# Tuning a minibinder against a GyrI-like protein

The target is a GyrI-like domain-containing protein from the Terrabacteria group.

Target sequence: MEFGEANVEVKSIPEMYVAYLRHIGPYAGDTALFARLFGQLFSWAGPRGLLGPDTKVVSIYQDDPGITDEERLRVDAAITVPVGTPAEGEIGTRTVPAGTYAVGHFEILPHQYSEIWQTMMGQWLPESGYQCSDGPCLEVYLNKAGDDPESTHIVELCIPVKPL

Starting minibinder: LLGFFFLILKGSDEEMLRALAEFANSGDEELEKKAKRLMEALEQGDEEEFWKALGEFFEAFERYERRRRRRR

Predicted complex (target, then binder):
């Protein structure tokens, strides 16, 4: 399945300061897991006045599933928070450093996440003149005004890259 | 469910109530109860209750999703 002309752009992404929950282990296709992680983050952040229209919602993939055993895979469910927000309990805070990324913009149904990662990693990247650099991959969730948020996900996939 | 997080960030109370009504008619007794509690907190403007109910709603949603997957 082609996603039309996927708009992939190589650009700098600025540094982000995030609050996050880490899951270690299998995560592919586990919508209940992501609902719990982000629900926990939002329930923590809301009473603290940390949520607003400019908050970014991101999954951060620390490990390559083609290399790392499934039971050791790390994913962070994360939201941007003001610099200086303290860690609390299971919720960590950290800086995601600025870097150069290949950023693909996709509008998908919820079951198509693995398909768009395969498109970027398996189709775009090999022909791009870039290779992966060190650092985590990002899945940045977006929302369009007026769209039905339950049926279509607007997402940017970010792969850290450097020239061949 | 992703879209509901964005309604929390920048949607109106009316939009959130509409989305929650779908969960309140899910057919799952626990999820319906937690959705209705969340809707009531919104209607009353009770911010403290809203955030408490939100956490319980997502716990119920997780259990609902795992029950659905098990039935398949």

Every structure and effect here is a computed prediction, and real binding may differ.

## Helices 1, 2 and 4 of the binder

We begin with p.Phe23Tyr, p.Trp51Tyr and p.Gly55Tyr, which together are predicted to diminish binding sharply. Originally, binder Trp51 rests against target Gly46, Pro47 and Leu51, Gly55 makes a backbone hydrogen bond to target Ser43, and Phe23 has no steady contact. The variant cannot be placed reliably, so we cannot single out a swap.

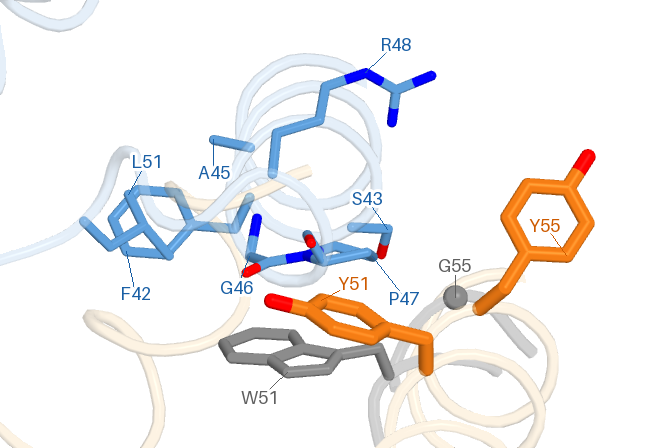
Swaps p.Trp51Tyr and p.Gly55Tyr, overlaid on the earlier pose near target Ser43, Gly46, Pro47 and Leu51, with old side chains gray, new ones orange and target residues blue. Only one of the repeated predictions is pictured each time, with dashes for its possible hydrogen bonds; the text follows the consensus of the predictions, so the two can differ.

With p.Glu15Arg and p.Glu22Arg, predicted binding is improved. Neither helix 2 glutamate had a steady contact. Now Arg22 hydrogen-bonds to the backbone of target Asp147 and leans on Pro149, while Arg15 grazes Ala145 and Asp147. Positive charge plausibly suits this acidic target loop. This variant becomes the current lead.

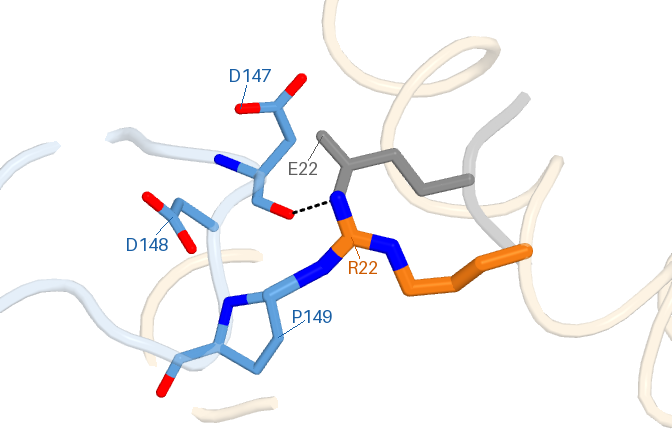
Swap p.Glu22Arg beside target Asp147, Asp148 and Pro149.

Next is p.Phe5Tyr, computed to be strongly unfavorable. In helix 1, Phe5 lies against target Phe38, Gly39 and Phe42. Adding one hydroxyl leaves no trustworthy pose, perhaps because this nonpolar patch accommodates a polar tip poorly.

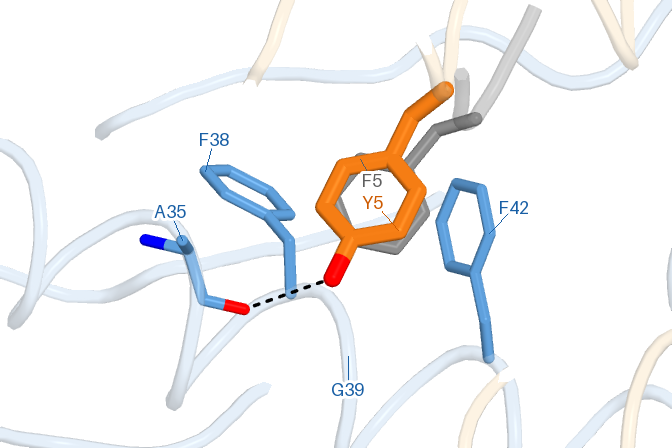
Swap p.Phe5Tyr with target Ala35, Phe38, Gly39 and Phe42.

On its own, p.Gly55Tyr is predicted to boost binding. In the current lead, this helix 4 glycine only brushes target Ser43. Tyrosine covers Gln40 and Ser43 and makes a backbone hydrogen bond to Ser43, although binder Trp51 loses its own. The ring probably fills space that glycine left empty, and we keep it.

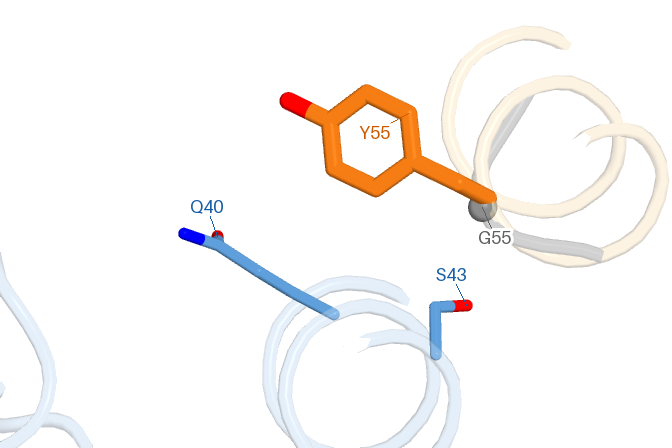
Swap p.Gly55Tyr with target Gln40 and Ser43.

Combining p.Leu1Met, p.Ala19Ile and p.Trp51Tyr gives a better predicted binder. Tyr51 retains tryptophan's contacts with target Phe42, Gly46, Pro47 and Leu51, and adds packing and a backbone hydrogen bond at Ser43. Ile19 reaches target Asp147, which alanine did not, while Met1, like leucine, skims Ala35. We cannot divide the credit, and all three enter the current lead.

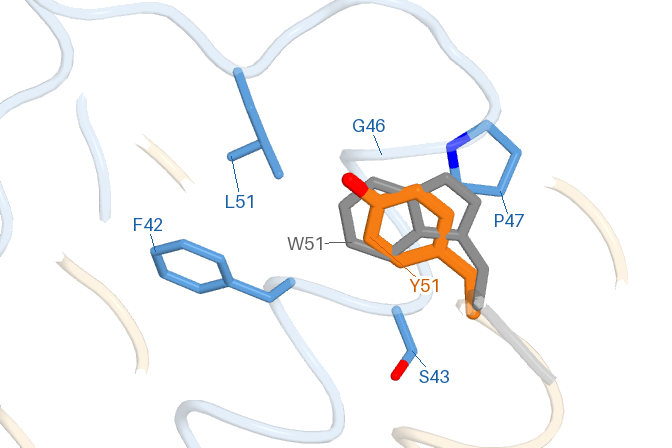
Swap p.Trp51Tyr among target Phe42, Ser43, Gly46, Pro47 and Leu51.

After p.Leu2Ile, p.Phe23Tyr and p.Phe58Val, predicted binding is essentially unchanged. Ile2 meets target Phe38 and Tyr141 as leucine did. Val58 keeps target Gly39 and trades Ala35 for Arg36, and Tyr23 just reaches Pro149. The current lead stays. Notice that each swap from our first variant has now been tolerated in another setting, so that loss seems to depend on the combination or the surrounding sequence.

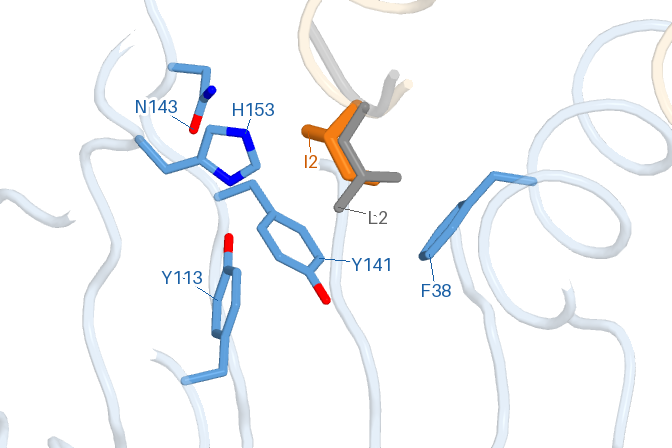
Swap p.Leu2Ile near target Phe38, Tyr141 and His153.

## Along the target helix and away from it

The variant carrying p.Lys10Ala, p.Arg15Met and p.Glu62Gln is a far poorer predicted binder. Binder Glu62 had formed a salt bridge with target Arg36, whereas Lys10 and Arg15 only brushed the target loop from Lys144 to Gly146. Neutral glutamine cannot preserve that charge pair, which may matter, but three charges vanish together and no dependable pose remains to inspect.

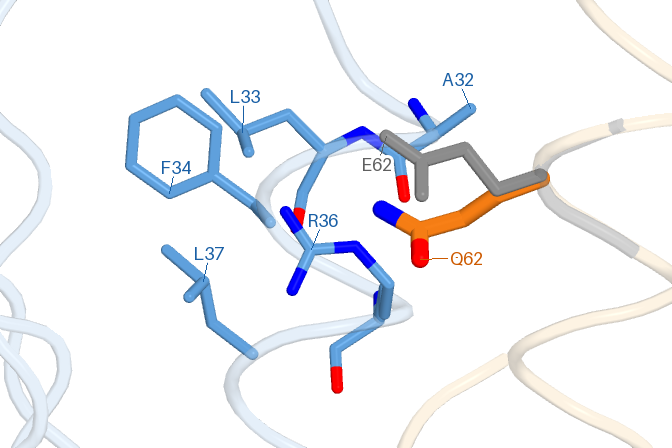
Swap p.Glu62Gln, overlaid on the earlier pose near target Ala32 and Arg36.

Now take p.Tyr51Asn, p.Tyr55Gln and p.Glu65Pro: predicted binding is greatly reduced. The two binder tyrosines had covered the target from Gln40 to Leu51, and Glu65 had touched Ala32. The placement becomes uncertain. Smaller amides offer less packing surface, and proline can disrupt helix 4, so either could contribute.

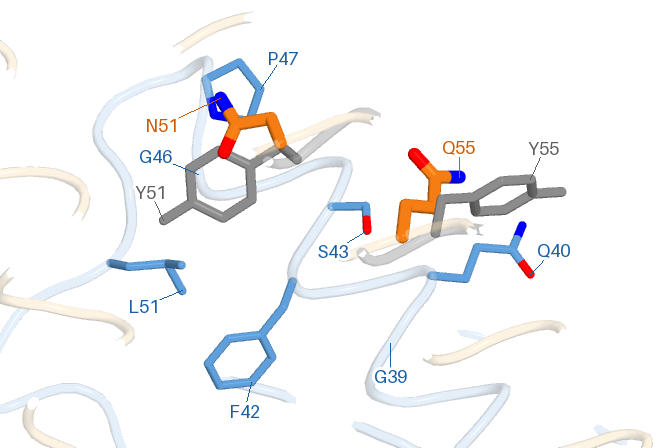
Swaps p.Tyr51Asn and p.Tyr55Gln, overlaid on the earlier pose near target Gln40, Phe42, Ser43 and Pro47.

The set p.Ser12Asp, p.Glu49Asp and p.Arg72Gln is computed to be favorable. These binder positions, in a loop, helix 4 and the tail, have no steady target contact before or after, so contacts do not explain the gain. All three join the current lead.

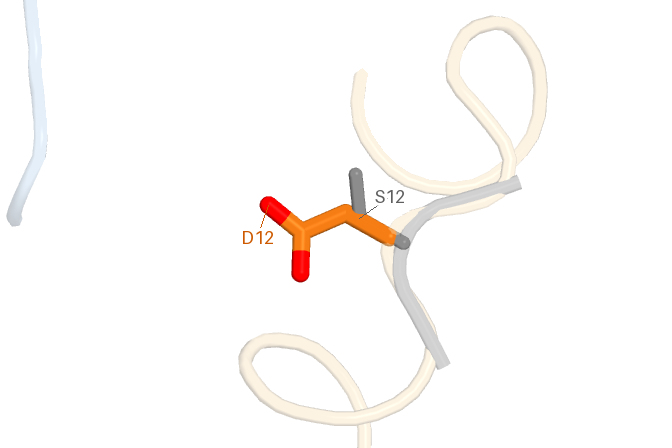
Swap p.Ser12Asp, with no target residue close enough to be drawn.

## Around target Phe42

A single swap, p.Tyr51Met, is predicted to diminish binding substantially. Methionine still touches target Ser43, Gly46 and Pro47, but loses Phe42, Leu51 and the hydrogen bond to Ser43. Nearby, binder Leu54 leaves Phe42 and Tyr55 loses its hydrogen bond too. Since tryptophan and tyrosine both serve here, a broad aromatic ring seems to steady the whole patch.

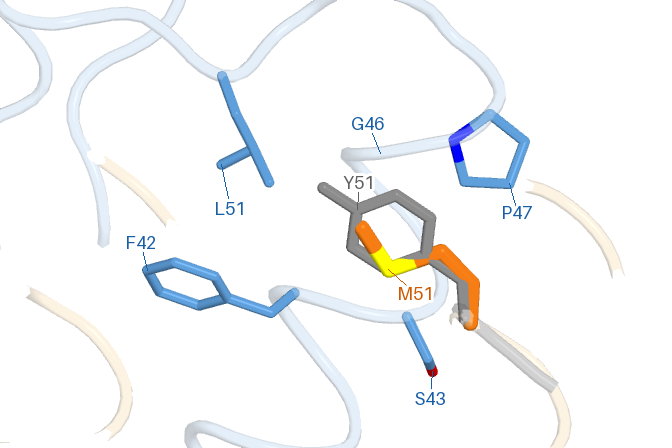
Swap p.Tyr51Met with target Phe42, Ser43, Gly46, Pro47 and Leu51.

We return to p.Phe5Tyr, now in the current lead, and predicted binding is again greatly reduced. This time we can see a pose. Tyrosine keeps target Phe38, Gly39 and Phe42 and hydrogen-bonds to the backbone of Ala35 and Gly39, but packing on Ala35 disappears, as does binder Leu54's contact with Phe42. The new bonds apparently do not repay the cost of fitting in a hydroxyl.

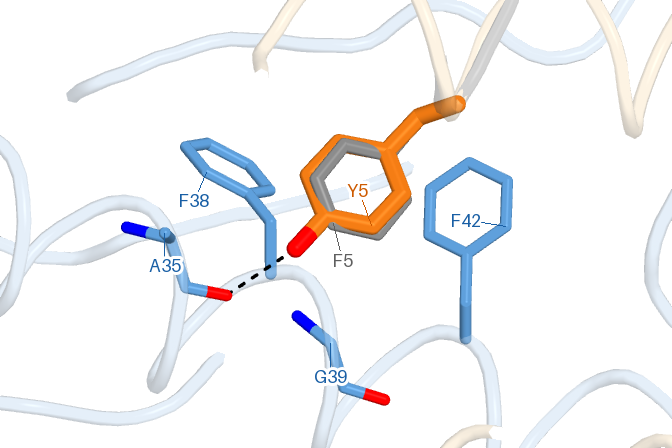
Swap p.Phe5Tyr beside target Ala35, Phe38, Gly39 and Phe42.

Together, p.Arg15Ala, p.Leu54Lys and p.Tyr55Glu are computed to be highly unfavorable. Binder Leu54 had touched target Phe42, Tyr55 had covered Gln40 and Ser43, and Arg15 had grazed Asp147. No convincing arrangement emerges. Putting charges in place of two packing residues is a plausible cause, though neither is tested alone.

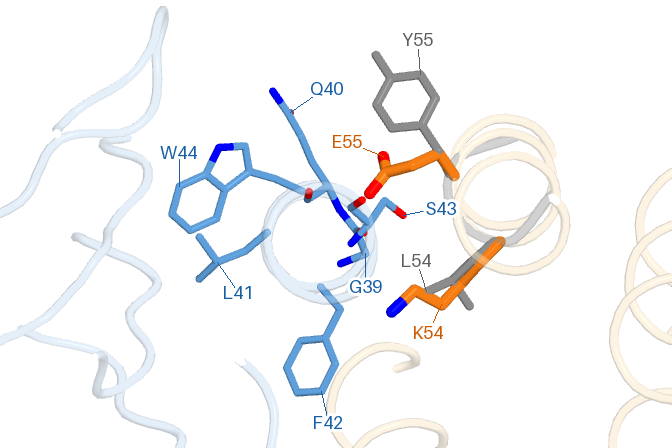
Swaps p.Tyr55Glu and p.Leu54Lys, overlaid on the earlier pose near target Gln40, Phe42 and Ser43.

## The target's strands and helix 4 of the binder

For p.Phe6Leu, predicted binding stays about level. Leucine reaches the same target residues as phenylalanine: Val57, Tyr141 and Asn143. This helix 1 site appears content with a sizable nonpolar side chain, aromatic or not. The current lead keeps Phe6.

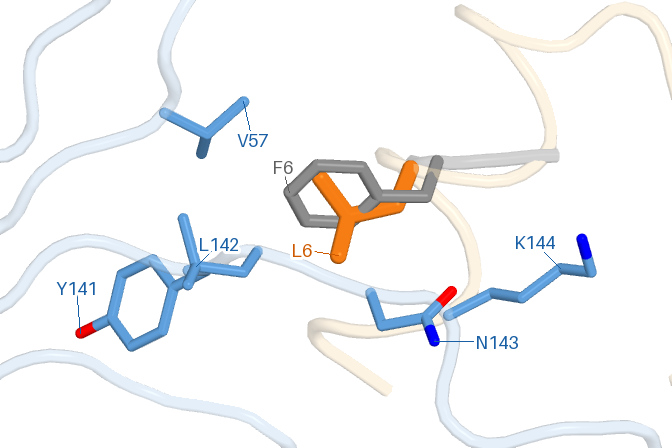
Swap p.Phe6Leu with target Val57, Tyr141 and Asn143.

Swap p.Gly3Pro leaves predicted binding much the same. Glycine was just within reach of target Asn143, while proline sits against Pro149 and His153. Proline is often tolerated in a helix's first turn, as it may be here, but the added contacts bring no clear gain and we retain glycine.

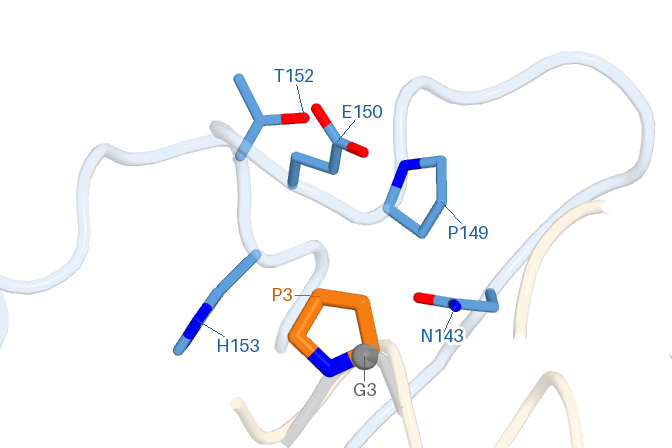
Swap p.Gly3Pro near target Asn143, Pro149 and His153.

Pairing p.Leu2Tyr with p.Phe58Ser makes a poorer predicted binder. Tyr2 keeps target Tyr141 and His153 and hydrogen-bonds to the backbone of Leu142 and Ile154, but loses Phe38. Ser58 keeps target Gly39 and loses Ala35. Lost nonpolar packing may outweigh the new bonds, though we cannot separate the swaps.

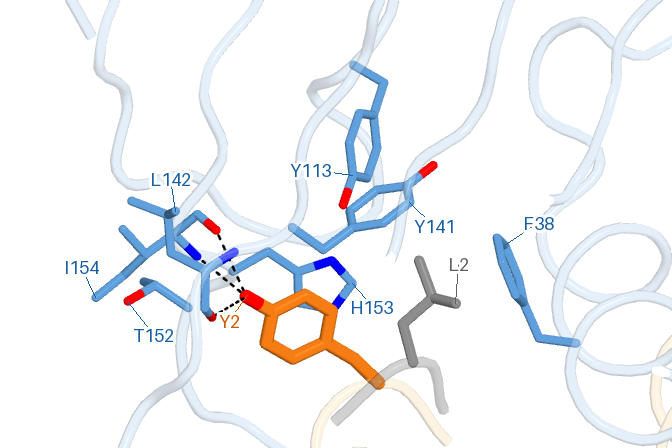
Swap p.Leu2Tyr near target Phe38, Tyr141, Leu142, His153 and Ile154.

With p.Phe6Ser, p.Tyr51Thr and p.Arg66Tyr, predicted binding is severely reduced. Small polar residues replace the binder rings facing target Val57 and Phe42, and Arg66 can no longer form its salt bridge with target Asp30. The binder's position is unresolved, and any of these losses could contribute.

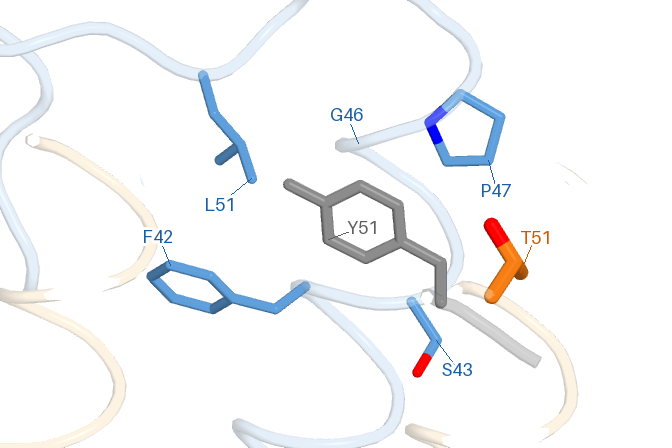
Swap p.Tyr51Thr, overlaid on the earlier pose near target Phe42, Ser43, Pro47 and Leu51.

Swaps p.Tyr55His, p.Phe61Trp and p.Arg69Tyr are jointly predicted to diminish binding. His55 keeps target Gln40 and the backbone hydrogen bond to Ser43, but no longer packs against Ser43, and binder Leu54 loses Phe42. Trp61 adds target Ala32 to Ala35, while Tyr69 gives up arginine's faint touch on Gly29. The smaller ring at 55 may be responsible, but it is not isolated.

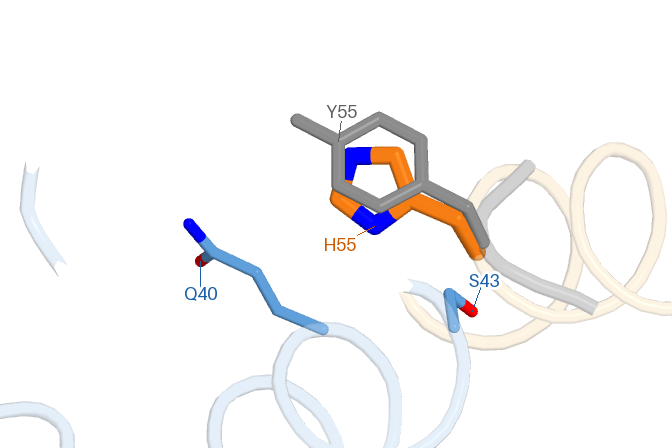
Swap p.Tyr55His with target Gln40 and Ser43.

## The resulting complex

The best design is the current lead, carrying p.Leu1Met, p.Ser12Asp, p.Glu15Arg, p.Ala19Ile, p.Glu22Arg, p.Glu49Asp, p.Trp51Tyr, p.Gly55Tyr and p.Arg72Gln. It is a far better predicted binder than the start, with a confidently modelled interface.

Final sequence: MLGFFFLILKGDDERMLRILARFANSGDEELEKKAKRLMEALEQGDEEDFYKALYEFFEAFERYERRRRRRQ

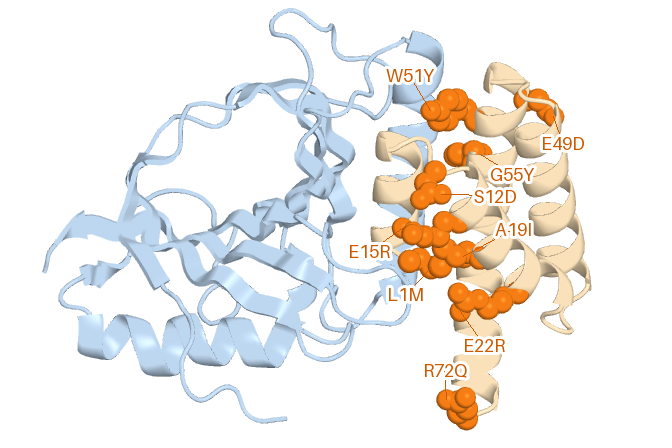
The final complex, with the target pale blue, the binder pale orange and side chains that differ from the start as orange spheres.

## What this target wants

The predictions favor a largely nonpolar face built from helices 1 and 4. Binder Phe5, Ile8, Leu9, Tyr51 and Leu54 gather around target Phe42, with Phe58 and Phe61 along the same target helix. Position 5 prefers phenylalanine to tyrosine, position 51 favors a large aromatic ring, and tyrosine at 55 improves on glycine beside target Gln40 and Ser43. Binder positions 2 and 6, facing the strands, appear to accept similar nonpolar replacements.

At the edges, the favored design retains binder Glu62 and Arg66 opposite target Arg36 and Asp30, though neither salt bridge is tested alone. Arginines at 15 and 22 help as a pair, but are not among the final design's firm contacts.

The predictions argue against a hydroxyl at binder position 5 and against losing the ring at 51. Less certainly, they discourage small polar or charged replacements in the packing face, and trading nonpolar contact for extra hydrogen bonds.